The target was an immunity protein 30 domain-containing protein from Clostridiaceae.

Target sequence: MDYSLNSIEQCLQIMDKMKLMCNEDDDIEIFDEALYKVRTEADMSAIERLCNILDDKTEGPCSAMEDILNTIFYISEKYKQLEQGIYIFLSNSYKMIKYAVDWYEMFHRMVLWTPNLYEYYISAIKRLDKQNLEILLHTLHNIKKEDIEKDNGKNFFEEKVDFIIKSIK

Starting minibinder sequence: SNANLDAAVFDFKMYLNRLSPEEKKLSAEVLIERILDKFKSHLDEDDRKEAAAALKEAYDAWRRQ

All structures and binding effects were predicted by computation rather than measured.

## Trial 1: S41K

Binder loop residue S41 had no steady contact with the target. Given S41K, the binder was predicted to bind less readily, and the starting design remained the baseline. The lysine also found no lasting partner, so the contacts did not explain the decline.

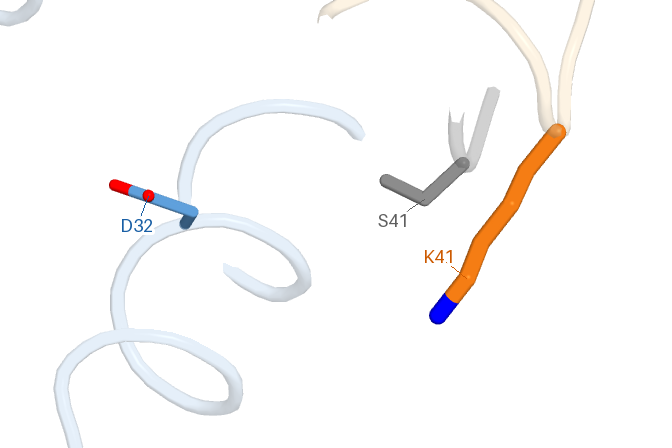
S41K near target D32, with the old side chain in gray, the new one in orange and target residues in blue. Each close-up shows one of several predicted models, with close polar atoms joined by dashes; the description keeps to bonds found in a majority of the models.

## Trial 2: F10M

F10, in the binder's first helix, packed against target F73, Y74 and E77. With F10M, the complex was expected to be much less stable, and the edit was dropped. No reliable binding arrangement emerged. Methionine is hydrophobic but flexible, and probably could not replace a flat ring against two aromatic side chains.

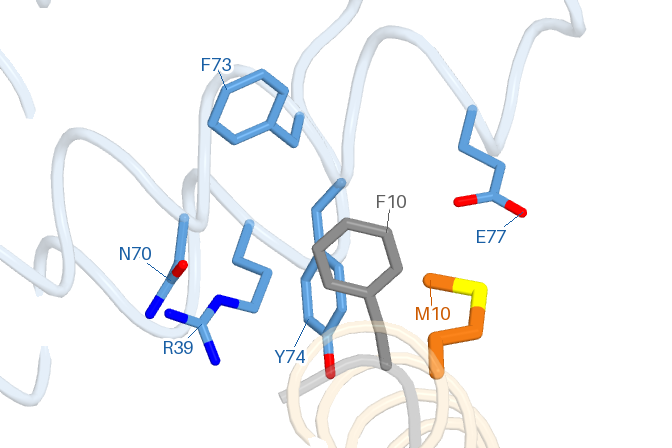
F10M with target F73, Y74 and E77.

## Trial 3: A7V+I35M+D44N

Binder A7, in helix 1, lay against target Y74, while I35 in helix 3 and D44 in a loop made no steady contact. For A7V+I35M+D44N, predicted association was strongly favored, and this variant became the baseline. V7 reached target R39 as well as Y74, whereas M35 and N44 stayed out of contact. Valine may have filled space left by alanine, but no edit was tested alone.

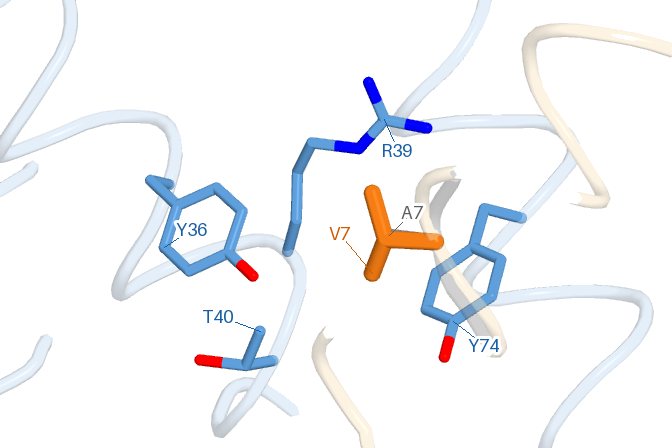
A7V with target Y36, R39, T40 and Y74.

## Trial 4: F39L

Binder F39, in helix 3, rested on target Y36. In the model, the F39L variant performed on par with the baseline and was not kept. Leucine lost that contact, but binder D11 and K38 also no longer sat near the like-charged target residues D67 and R39, respectively. These effects may have canceled, or the ring may have contributed little.

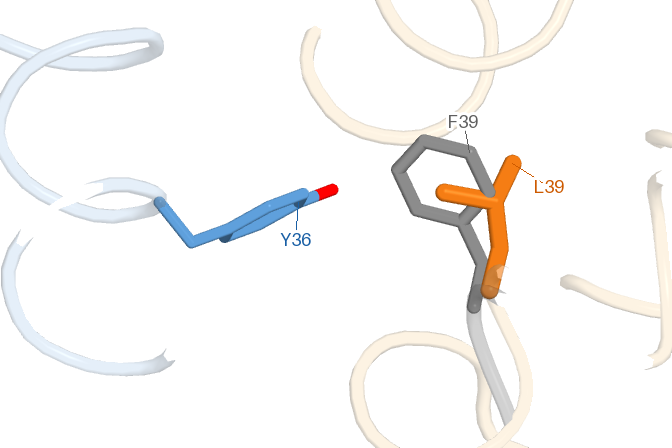
F39L with target Y36.

## Trial 5: V7T+R18Y

Binder V7 packed against target R39 and Y74. Farther along helix 1, R18 formed a salt bridge with target E66 and lay against W113. V7T+R18Y behaved computationally as a severely compromised binder and was discarded. Its position on the target was uncertain. A polar hydroxyl at position 7, the missing charge at 18, or both could have been responsible.

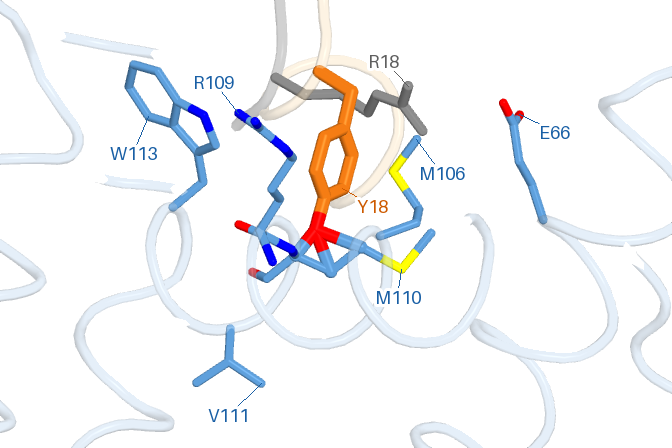
R18Y with target E66, M110 and W113.

## Trial 6: K38R

Binder K38, in helix 3, formed a salt bridge with target D67 and sat near the positively charged target R39. With K38R, the binder was predicted to bind less readily, so lysine was retained. Arginine kept the bridge and avoided the like-charge approach, leaving the decline unexplained by the contacts.

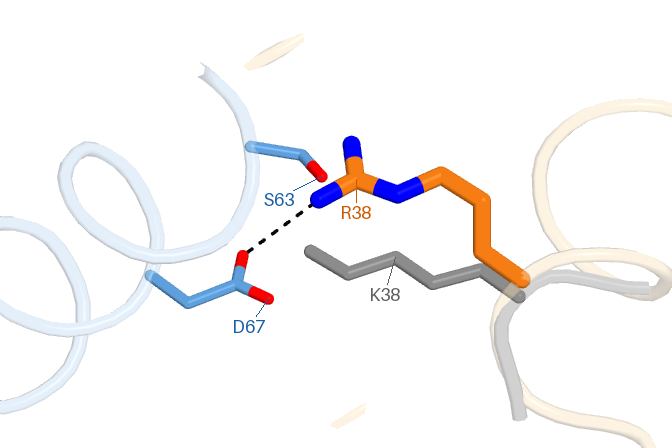
K38R with target S63 and D67.

## Trial 7: R18Y+P21E

Binder R18 engaged target E66 and W113, and P21 in helix 2 grazed target K154. With R18Y+P21E, the modelled complex was much less stable, and neither edit was kept. Y18 packed against target M110 and W113 but lacked the salt bridge, and E21 had no steady partner. The lost charge pair was a plausible cause, though replacing proline may also have mattered.

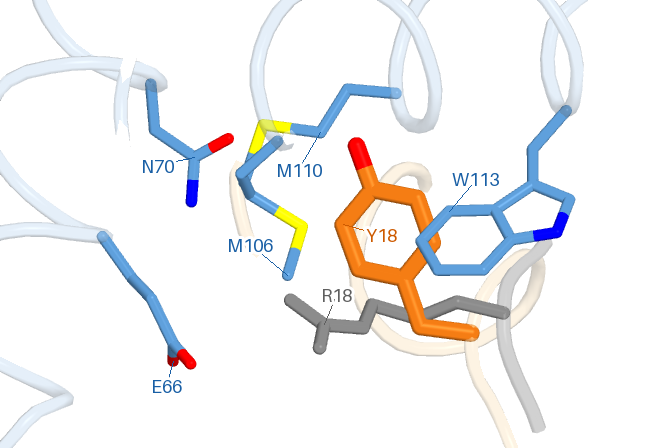
R18Y with target E66, M110 and W113.

## Trial 8: A3F+V7I+R18M

Along binder helix 1, A3 contacted target T40, V7 met R39 and Y74, and R18 met E66 and W113. For A3F+V7I+R18M, predicted association was strongly disfavored, and the baseline stood.

F3 only brushed target Y36, I7 kept valine's partners, and M18 lay against target M110 and W113 without a salt bridge. Binder N2 and N4 gained backbone hydrogen bonds to target Y36, while binder N17 lost its contact with W113. The new bonds apparently could not offset the losses, which could not be assigned to one edit.

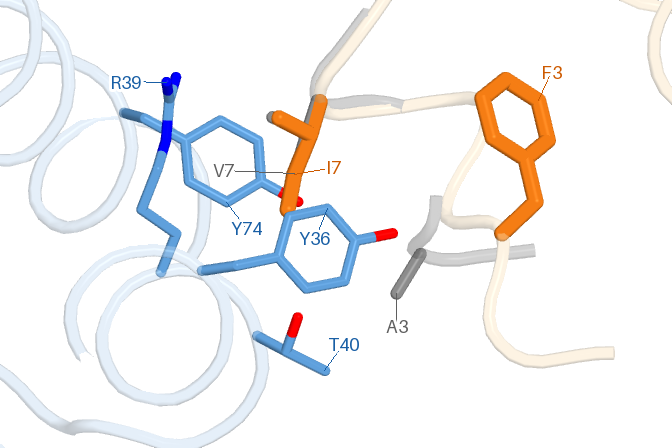
V7I and A3F with target Y36, R39, T40 and Y74.

## Trial 9: R18M

This edit changed only binder R18, the partner of target E66 and W113. The R18M variant was computed to perform far worse than the baseline and was rejected. Methionine packed against target M110 and W113, but the salt bridge disappeared, as did the contact of binder A3 with target T40. As with tyrosine, extra nonpolar contact seemed a poor substitute for a positive charge beside E66.

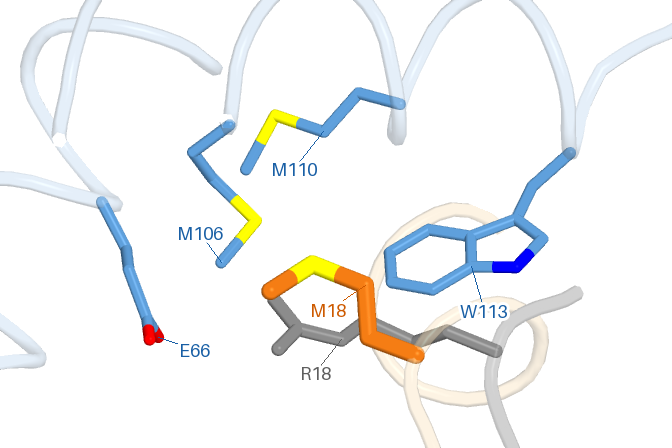
R18M with target E66, M110 and W113.

## Trial 10: D11E+M14G+K38S

Binder D11, in helix 1, formed a salt bridge with target R39 and lay near the like-charged D67. Binder M14 rested on target F73, and binder K38 paired with target D67, close to R39. D11E+M14G+K38S was predicted to be a far poorer binder and was set aside. No dependable pose was found. Lengthening the acid, removing lysine's charge and replacing a packing side chain with helix-destabilizing glycine could each have contributed.

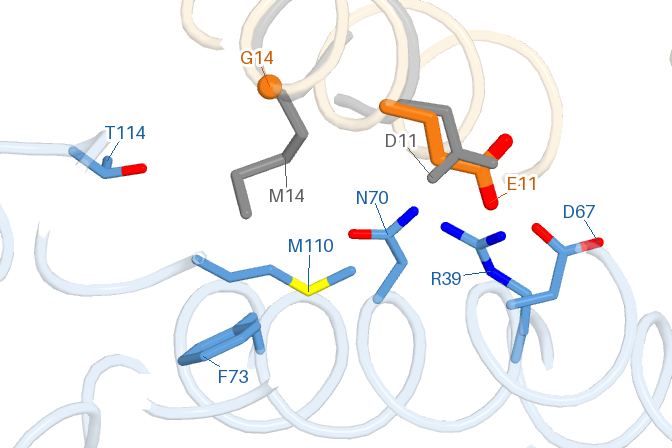
D11E and M14G, overlaid on the baseline pose, with target R39, D67, N70 and F73.

## Trial 11: S41K

Binder S41 still lacked a steady target contact in the baseline carrying A7V+I35M+D44N. Given S41K, the binder was now predicted to bind more readily, and the edit entered the baseline. K41 lightly touched target E29, suggesting a weak attraction between opposite charges. The same edit had fared worse in trial 1, so any benefit seemed to depend on the surrounding sequence.

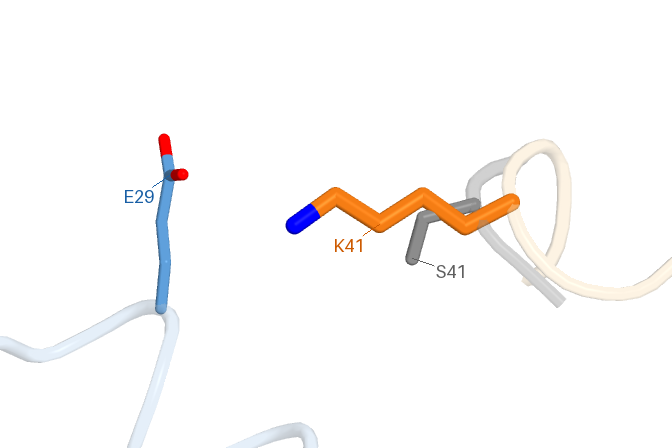
S41K with target E29.

## Trial 12: D47E

Binder D47, in helix 4, made no steady contact with the target. With D47E, the complex was expected to be about as stable as before, and the baseline was unchanged. Glutamate also stayed clear of the target, and preserving the charge away from the interface probably altered little.

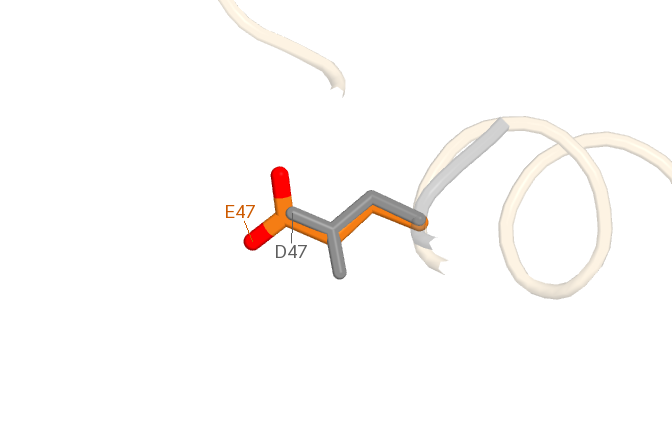
D47E, with no target residue near enough to be drawn.

## Trial 13: F10L+N17I+R18M

In binder helix 1, F10 lay against target F73, Y74 and E77, N17 against W113, and R18 against W113 while pairing with E66. For F10L+N17I+R18M, computed association was heavily disfavored, and the edits were dropped. The variant could not be placed reliably. R18M had been costly alone, so the result revealed little about the other two edits.

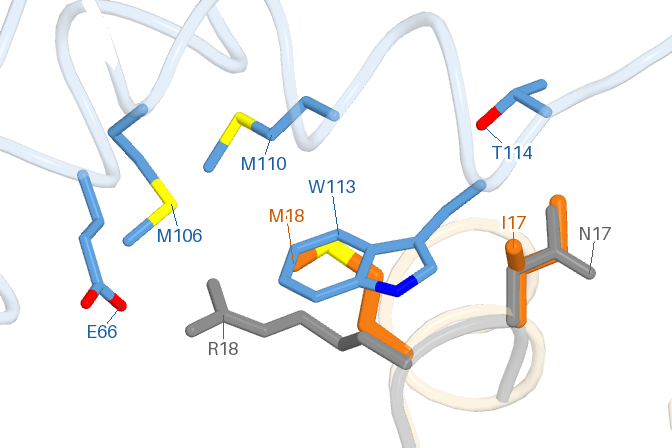
R18M and N17I, overlaid on the baseline pose, with target E66, M110 and W113.

## Trial 14: V7M+F10K

Binder V7 and F10 both contacted target Y74, with V7 also reaching R39, and F10 reaching F73 and E77. The V7M+F10K variant performed far worse than the baseline in the predictions and was discarded. Its binding geometry was unresolved. Lysine probably suited the aromatic patch poorly despite the nearby acid, and the longer methionine may have added crowding.

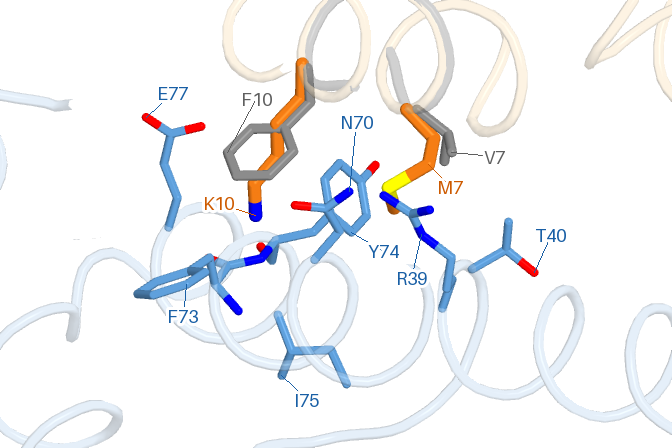
V7M and F10K, overlaid on the baseline pose, with target R39, F73, Y74 and E77.

## Trial 15: F10L+K38R

Binder F10 covered target F73, Y74 and E77, while binder K38 paired with target D67, near R39. F10L+K38R behaved in the model as a badly compromised binder and was not kept. No credible pose emerged. K38R alone had cost less on an earlier baseline, suggesting that losing the ring at position 10 added to the penalty.

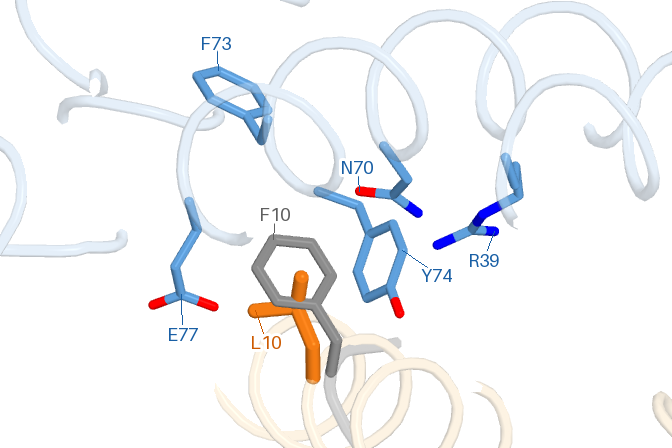
F10L, overlaid on the baseline pose, with target F73, Y74 and E77.

## Trial 16: A3R+V7R

Binder A3 now only skimmed target T40 and Y74, and binder V7 packed against target R39 and Y74. With A3R+V7R, the binder was predicted to bind much less readily, and the baseline was retained. The variant had no well-defined placement. Two long, positive side chains may have crowded this surface and repelled target R39.

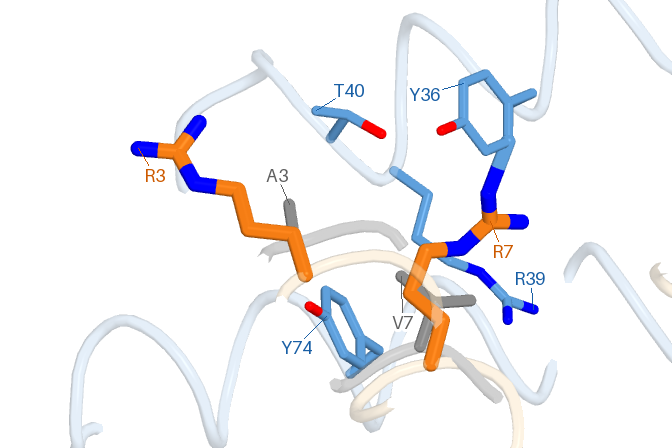
V7R and A3R with target Y36, R39, T40 and Y74.

## Trial 17: A3P

Binder A3, near the start of helix 1, had slight contact with target T40 and Y74. With A3P, the modelled complex was about as stable as before, and alanine was kept. P3 grazed only Y74. Proline is often tolerated in a helix's first turn, and there was probably little contact to lose.

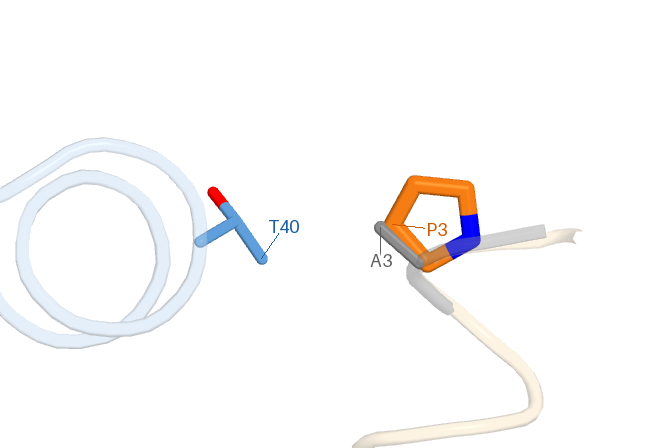
A3P with target T40.

## Trial 18: N4T+L5V

In binder helix 1, N4 formed a hydrogen bond with target Y36, and L5 had no steady contact. For N4T+L5V, predicted association was favored over the baseline, and both edits were adopted. T4 kept the hydrogen bond and also packed against Y36, V5 stayed out of contact, and binder F39 lost its contact with Y36. Threonine's pairing of a hydroxyl and a methyl may have suited the tyrosine, although the edits were not separated.

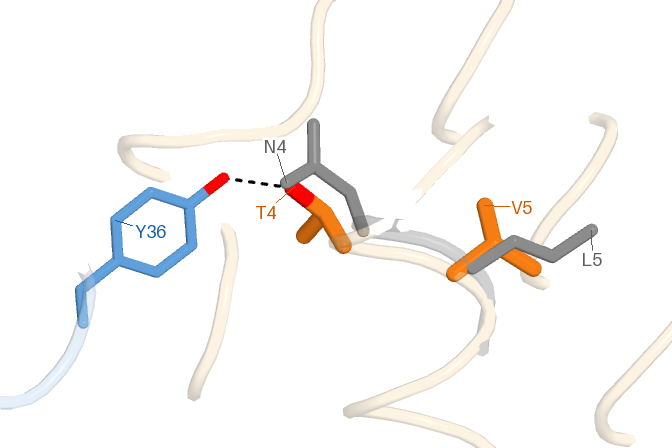
N4T and L5V with target Y36.

## Final design and target preferences

The best design carried N4T+L5V+A7V+I35M+S41K+D44N. It was predicted to bind far better than the starting design, with a confidently modelled interface.

Final sequence: SNATVDVAVFDFKMYLNRLSPEEKKLSAEVLIERMLDKFKKHLNEDDRKEAAAALKEAYDAWRRQ

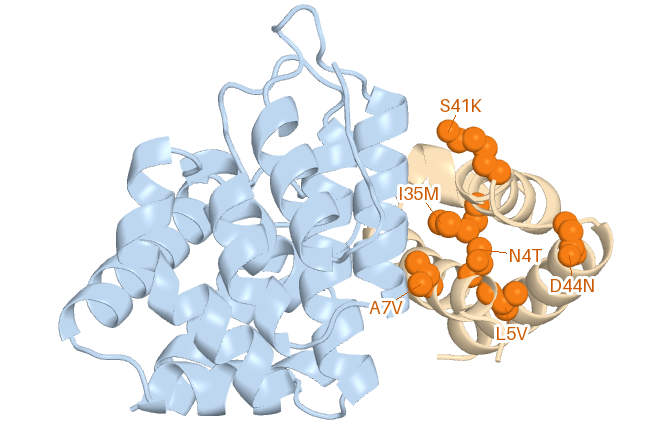
The final complex, with the target in pale blue, the binder in pale orange and side chains differing from the start as orange spheres.

The predictions favored an interface carried mainly by binder helix 1. The clearest preferences were phenylalanine at position 10, against target F73, Y74 and E77, and arginine at 18, reaching target E66 and W113. Compact side chains appeared to suit the start of the helix: alanine or proline at 3, threonine at 4 against target Y36, and valine at 7 against target R39 and Y74. Support for T4 and V7 came only from combined edits.

Binder D11 and K38 supplied salt bridges to target R39 and D67, respectively, with lysine preferred to arginine at 38. Binder K41 helped in only one of two backgrounds. Further packing, not tested individually, came from binder D6 on target Y74, M14 on N70 and F73, N17 on W113, and H42 on Y36.

The predictions argued against removing the ring at binder position 10, trading the charge at 18 for hydrophobic bulk, and placing arginines at both 3 and 7.